# Reading a minibinder's interface with a bacterial nitroreductase

A phenylalanine on the surface of a bacterial nitroreductase offers its ring to the last helix of a 70-residue minibinder. Around it lie the other hydrophobic, polar and charged residues of the site studied here.

Target sequence: MDVREALYTTRTMRRVKPDPIPLSVQERIMDAAVRAPNGGNLQKWRFVLVDSPEVKAVLGPLYRDAVARGLQGYYGDAAAIATSTPETEEGVLARRMVRSANWLADNFEQVPLFLFALIPATKSVGSVFPAVWSAMLAARAEGVGSALTTMLGVGHGLETLAALGVPFEENWINACCVSFGYPTGRWAVARREPPQSVTYRNRWLAPSGFLGAGPLWPDGAASASEPDPASEPDPTSAS

Starting binder: SEAEELIEKLKNASEGEKEEVRHELVRYLKKLSISERQAVLDELSKSVRGAFPSPFELRKFFYDVSKELI

All structures and effects here come from computer prediction, and none has experimental confirmation.

The binder's helix 3 lies against target Pro61, Leu62, Asp65, Arg69 and His156. Helix 4 covers target Leu158, Leu161, Ala162 and that phenylalanine, Phe168. All mutations are in the binder, and each mutant is compared with the template, the best design so far.

## Ile34 to Leu, Gln38 to Asn, Phe56 to Tyr

Problem: What do these conservative swaps in helices 3 and 4 do?

Solution: Together they are predicted to be harmful. Leu34 loses target Leu62, and the shorter Asn38 no longer hydrogen-bonds to target His156. Binder Ser35 also loses side-chain hydrogen bonds to target Asp65 and Arg69. Tyr56 still rests on target Phe168, so helix 3 is the likelier source of trouble.

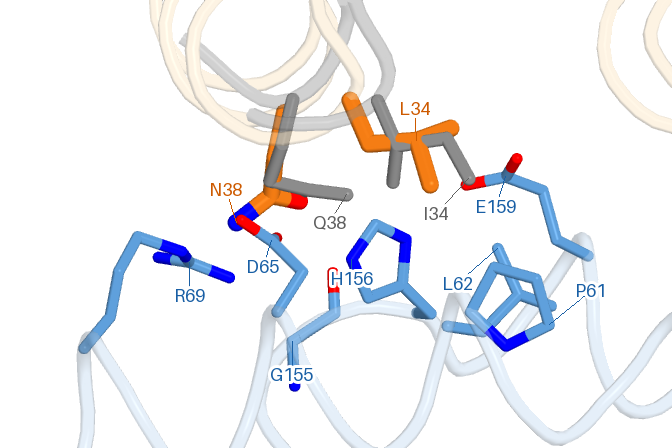
Gln38 to Asn and Ile34 to Leu near target Leu62, Arg69 and His156, with old side chains gray, new ones orange and target residues blue. Throughout, dashed lines are the polar contacts of just the one model drawn; the text follows the consensus of the predictions, so the two can differ.

## Ser35 to Trp, Ile70 to Tyr

Problem: How do aromatic rings fare in helix 3 and at the C-terminus?

Solution: The mutant is predicted to bind far more weakly, and no reliable bound arrangement emerges. In the template, Ser35 hydrogen-bonds to target Asp65 and Arg69, while Ile70 nestles among target Val58, Glu159, Ala162 and Ala163. Either ring might be too bulky, but this pair cannot say which.

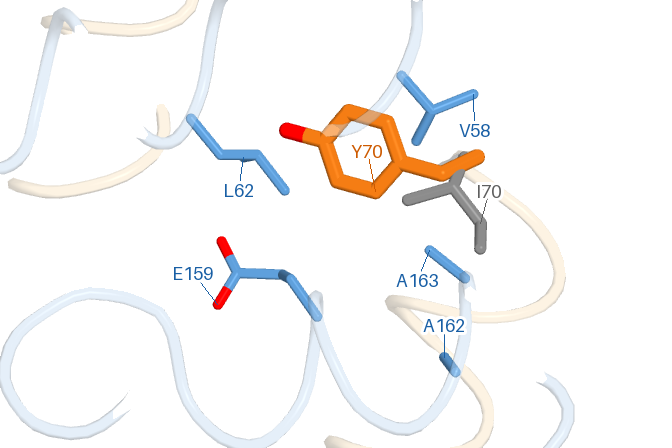
Ile70 to Tyr beside target Val58, Ala162 and Ala163.

## Gln38 to Lys, Phe56 to Arg, Ile70 to Val

Problem: What follows from adding positive charges and shortening the last side chain?

Solution: Much tighter binding is predicted, and this mutant becomes the template. Lys38 trades the hydrogen bond to target His156 for one to the backbone of target Gly155, plausibly a good match for its amino group. Arg56 and Val70 keep their predecessors' partners, while binder Ser35 loses its bond to target Asp65. No single mutation can claim the gain.

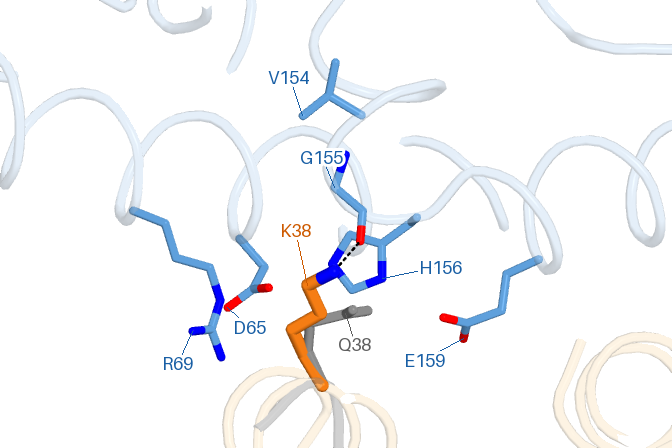
Gln38 to Lys near target Gly155, His156 and Glu159.

## Ala39 to Lys, Val70 to Ala

Problem: What if helix 3 gains another lysine and position 70 shrinks further?

Solution: The pair is predicted to be very harmful. Lys39, like alanine, only grazes target Arg69. Ala70 gives up valine's packing, keeping just a faint touch on target Val58, and binder Ser66 loses target Leu158. New hydrogen bonds from binder Arg56 to target Glu169 and Asn171 do not compensate.

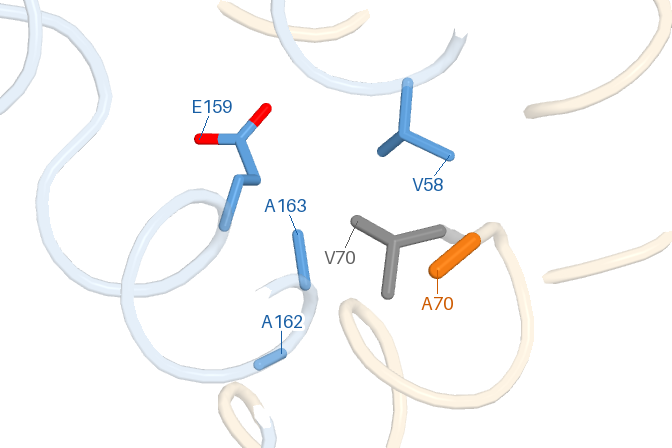
Val70 to Ala beside target Val58, Ala162 and Ala163.

## Arg56 to Lys, Val70 to Ala

Problem: How does Ala70 fare alongside a charge-preserving swap in helix 4?

Solution: This mutant, too, is predicted to bind much more weakly. Lys56 stays on target Phe168, and binder Ser35 regains target Asp65, but the packing losses at positions 66 and 70 recur. That repetition points to Ala70, whose methyl group probably leaves a hydrophobic hollow unfilled.

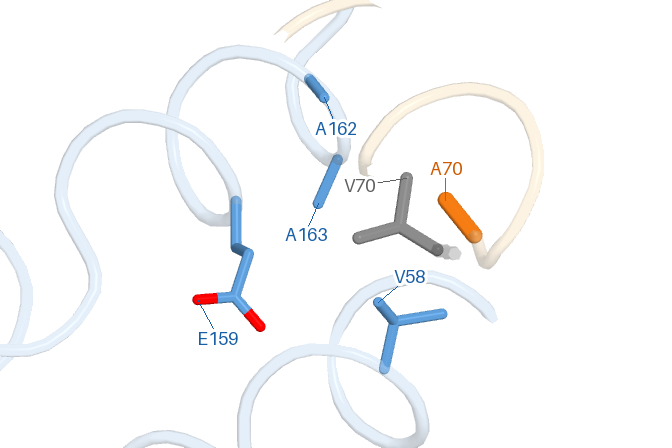
Val70 to Ala with target Val58, Glu159, Ala162 and Ala163.

## Phe62 to Trp, Leu69 to Thr

Problem: What do a larger ring and a small polar residue do in helix 4?

Solution: The prediction is for much weaker binding. Trp62 merely brushes target Leu158, as phenylalanine does. Thr69 drops a marginal contact with target Glu159, and binder Val70 loses target Ala162. Such modest changes hardly explain the penalty; perhaps the helix itself is disturbed.

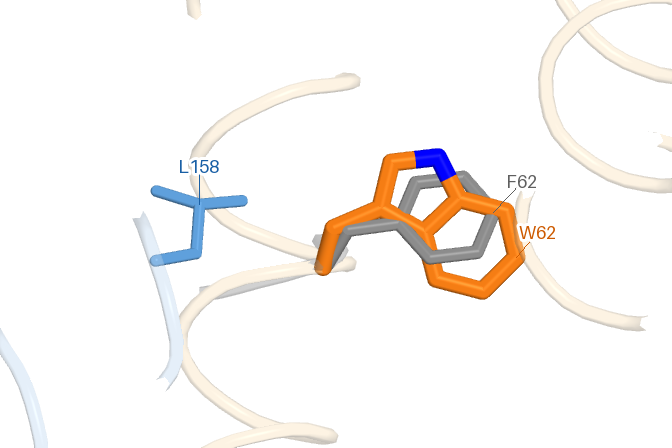
Phe62 to Trp next to target Leu158.

## Ala3 to Lys, Ala39 to Asp

Problem: What comes of a positive charge in helix 1 and a negative one in helix 3?

Solution: The combination is predicted to be helpful and becomes the template. Where alanine scarcely reaches target Arg69, Asp39 forms a salt bridge with it, and binder Ser35 recovers its hydrogen bond to target Asp65. Position 3 has no lasting target contact before or after, making charge pairing the likelier cause.

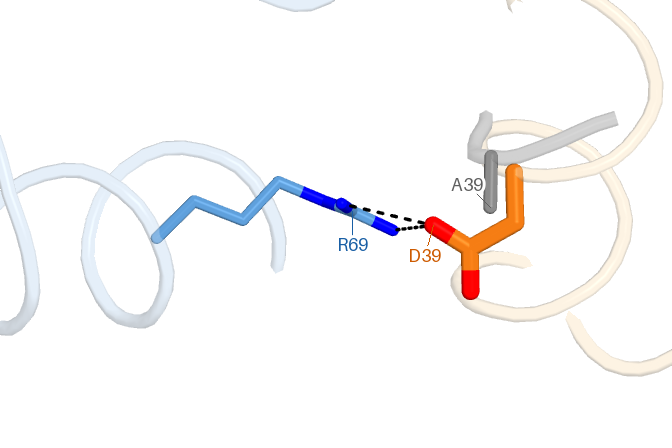
Ala39 to Asp beside target Arg69.

## Leu44 to Val, Ser66 to Ala

Problem: What happens when a residue in each interface helix is trimmed?

Solution: The mutant is predicted to bind more tightly, so both mutations enter the template. Position 44 stays clear of the target, and Ala66 meets target Leu158 and Glu159 just as serine does. Binder Arg59 regains a hydrogen bond to the backbone of target Trp172, while binder Lys60 loses a salt bridge to target Glu169. Alanine's preference for helices may contribute, though the contacts leave the cause open.

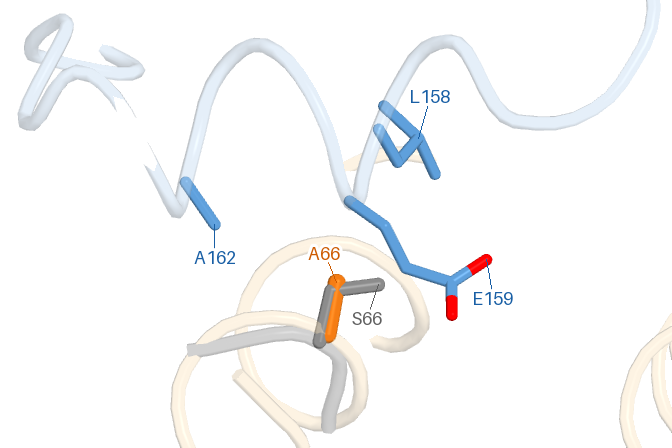
Ser66 to Ala against target Leu158 and Glu159.

## Leu41 to Ile, Arg59 to Ala

Problem: How does an isomer swap in helix 3 combine with removing an arginine from helix 4?

Solution: Weaker binding is predicted. Ala59 still touches target Phe168 but loses arginine's packing on target Leu158 and its bond to the Trp172 backbone, suggesting that reach matters here. Ile41 sheds only a glancing contact with target Glu159. Binder Arg56 bonds to target Glu169 and Asn171, again without rescuing the mutant.

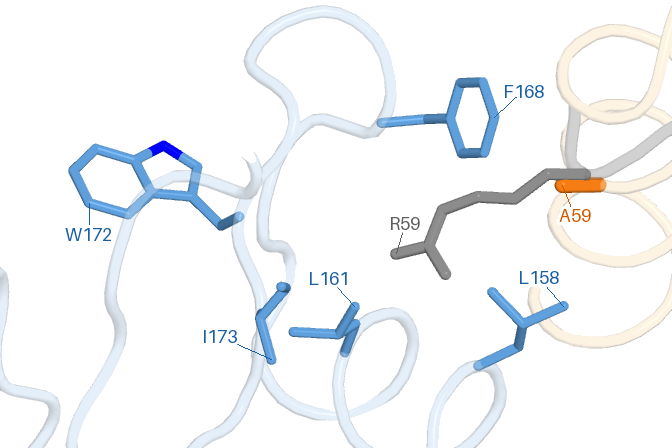
Arg59 to Ala near target Leu158, Phe168 and Trp172.

## Lys60 to Arg, Phe62 to Leu

Problem: What do these swaps within a chemical class do to helix 4?

Solution: They are predicted to be harmless but bring no clear gain, so the template stays. Arg60 keeps target Phe168 and adds a salt bridge to target Glu169, which may be worth little if exposed to water. Binder Leu62 only skims target Leu158, like the ring it replaces.

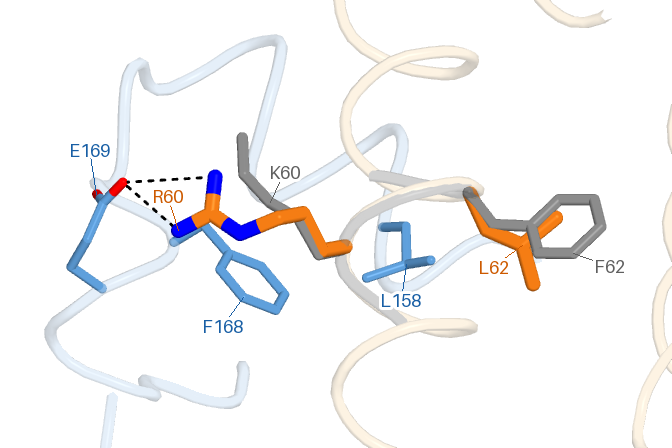
Lys60 to Arg and Phe62 to Leu near target Leu158, Phe168 and Glu169.

## Lys38 to Glu, Ala66 to Val, Val70 to Leu

Problem: What results from a charge reversal plus larger hydrophobic side chains?

Solution: The set is predicted to be strongly harmful. Glu38 exchanges target Gly155 for a backbone bond to His156 and sits near target Glu159, where repulsion is likely. Leu70 loses target Val58 and Glu159, hinting at a poorer shape match. Val66 keeps alanine's contacts.

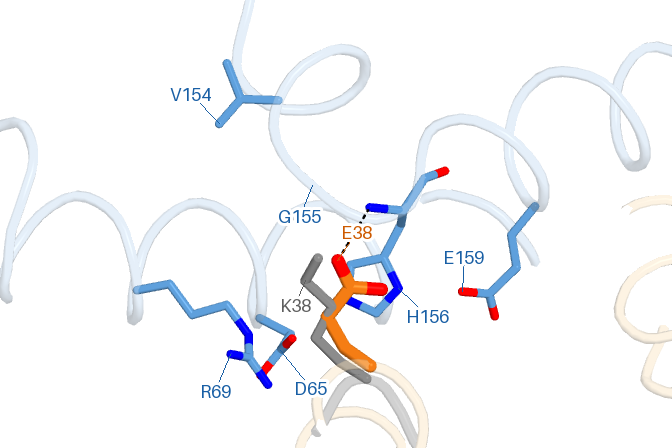
Lys38 to Glu near target Gly155, His156 and Glu159.

## Ile34 to Thr, Asp39 to Glu

Problem: How does helix 3 respond to a new hydroxyl and a longer acid?

Solution: This mutant is predicted to bind more weakly. Glu39 preserves the salt bridge to target Arg69, whereas Thr34 loses target Pro61. Reduced hydrophobic coverage is a plausible cause, although the longer acid may share the blame.

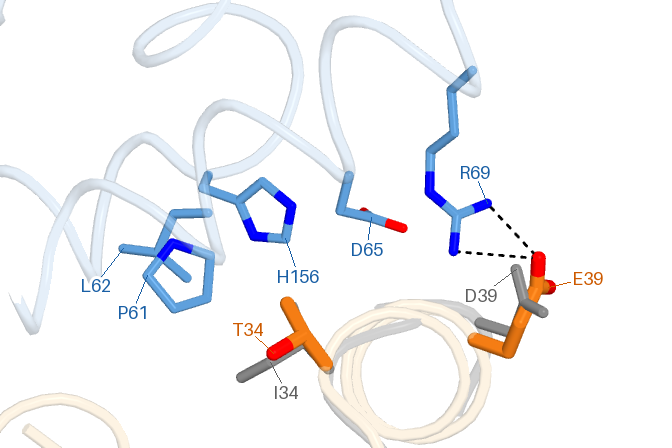
Ile34 to Thr and Asp39 to Glu near target Pro61, Leu62 and Arg69.

## Ser35 to Trp, Val70 to Ile

Problem: What does Trp35 do when paired with the original isoleucine?

Solution: The predicted effect is harmful. Trp35 lies against target Ala68, Arg69 and Gln72 and keeps the backbone bond to Arg69, but forfeits serine's side-chain hydrogen bonds. Ile70 has the same partners as valine. Since this mutant still docks, Tyr70 becomes the stronger suspect in the earlier Trp35 mutant, though the templates differ.

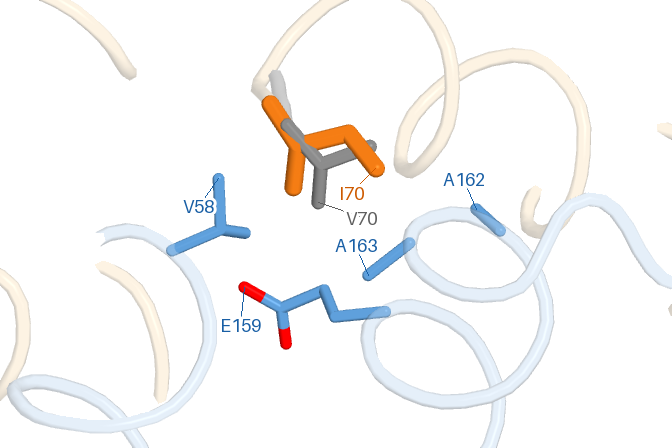
Val70 to Ile among target Val58, Ala162 and Ala163.

## Tyr63 to Met, Ala66 to Ser

Problem: What if helix 4 exchanges its tyrosine for a flexible chain and regains serine?

Solution: Binding is predicted to be far weaker. Met63 retains target Leu161, Ala162 and Phe168 but loses Leu158 and the hydrogen bond to the Val166 backbone. Binder Arg59 picks up target Asn171, to little avail. Ser66 keeps alanine's contacts and occurs in earlier templates, so the missing tyrosine probably matters more.

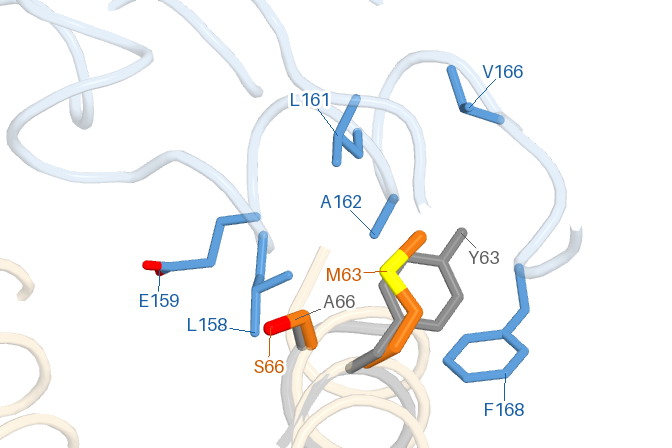
Tyr63 to Met and Ala66 to Ser near target Leu158, Val166 and Phe168.

## Leu41 to Phe, Tyr63 to Asn

Problem: What follows from adding a ring to helix 3 and taking one from helix 4?

Solution: The pair is predicted to be severely harmful, with no dependable placement on the target. Small, polar Asn63 presumably cannot cover the hydrophobic patch beneath tyrosine. Phe41, replacing a leucine that just reaches target Glu159, might also disrupt the binder's packing.

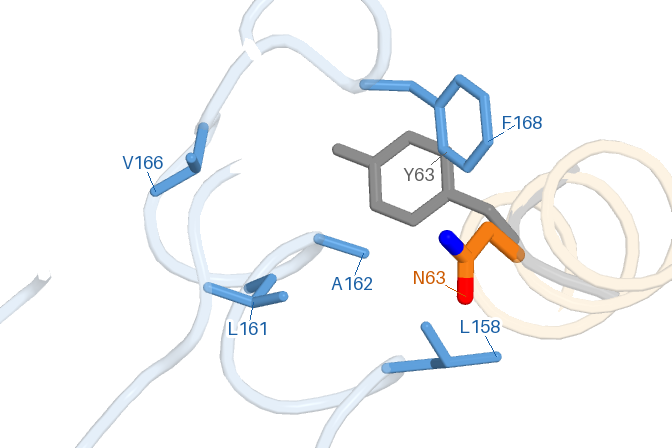
Tyr63 to Asn, laid onto the template's pose, near target Leu158, Val166 and Phe168.

## What this target asks of a binder

The best design carries Lys3, Lys38, Asp39, Val44, Arg56, Ala66 and Val70. Its interface is confidently modelled, and it is predicted to bind far more tightly than the starting binder.

Final binder: SEKEELIEKLKNASEGEKEEVRHELVRYLKKLSISERKDVLDEVSKSVRGAFPSPRELRKFFYDVAKELV

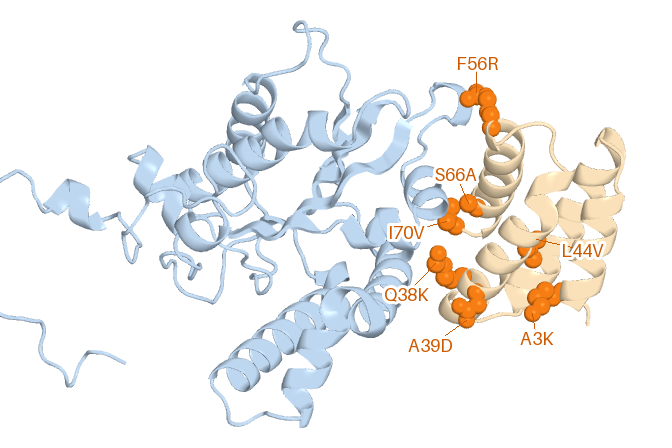
The final complex, with the target pale blue, the binder pale orange and side chains that differ from the start as orange spheres.

Although every mutant combines mutations, a pattern emerges. Along helix 4, the predictions favor Tyr63, which covers the patch from target Leu158 to Phe168 while bonding to the Val166 backbone. They also favor a long Arg59 reaching target Trp172 and a small Ala66. Position 60 accepts lysine or arginine. The hollow by target Val58 and Ala162 suits a beta-branched hydrophobic residue at 70, with valine in the best design.

Along helix 3, the predictions favor Ile34 over target Pro61 and Leu62, a small hydrogen-bonding Ser35, Lys38 toward the backbone of target Gly155, and Asp39 opposite target Arg69. They argue against an acid at 38, tryptophan at 35, alanine at 59, methionine or asparagine at 63, and alanine, leucine or tyrosine at 70.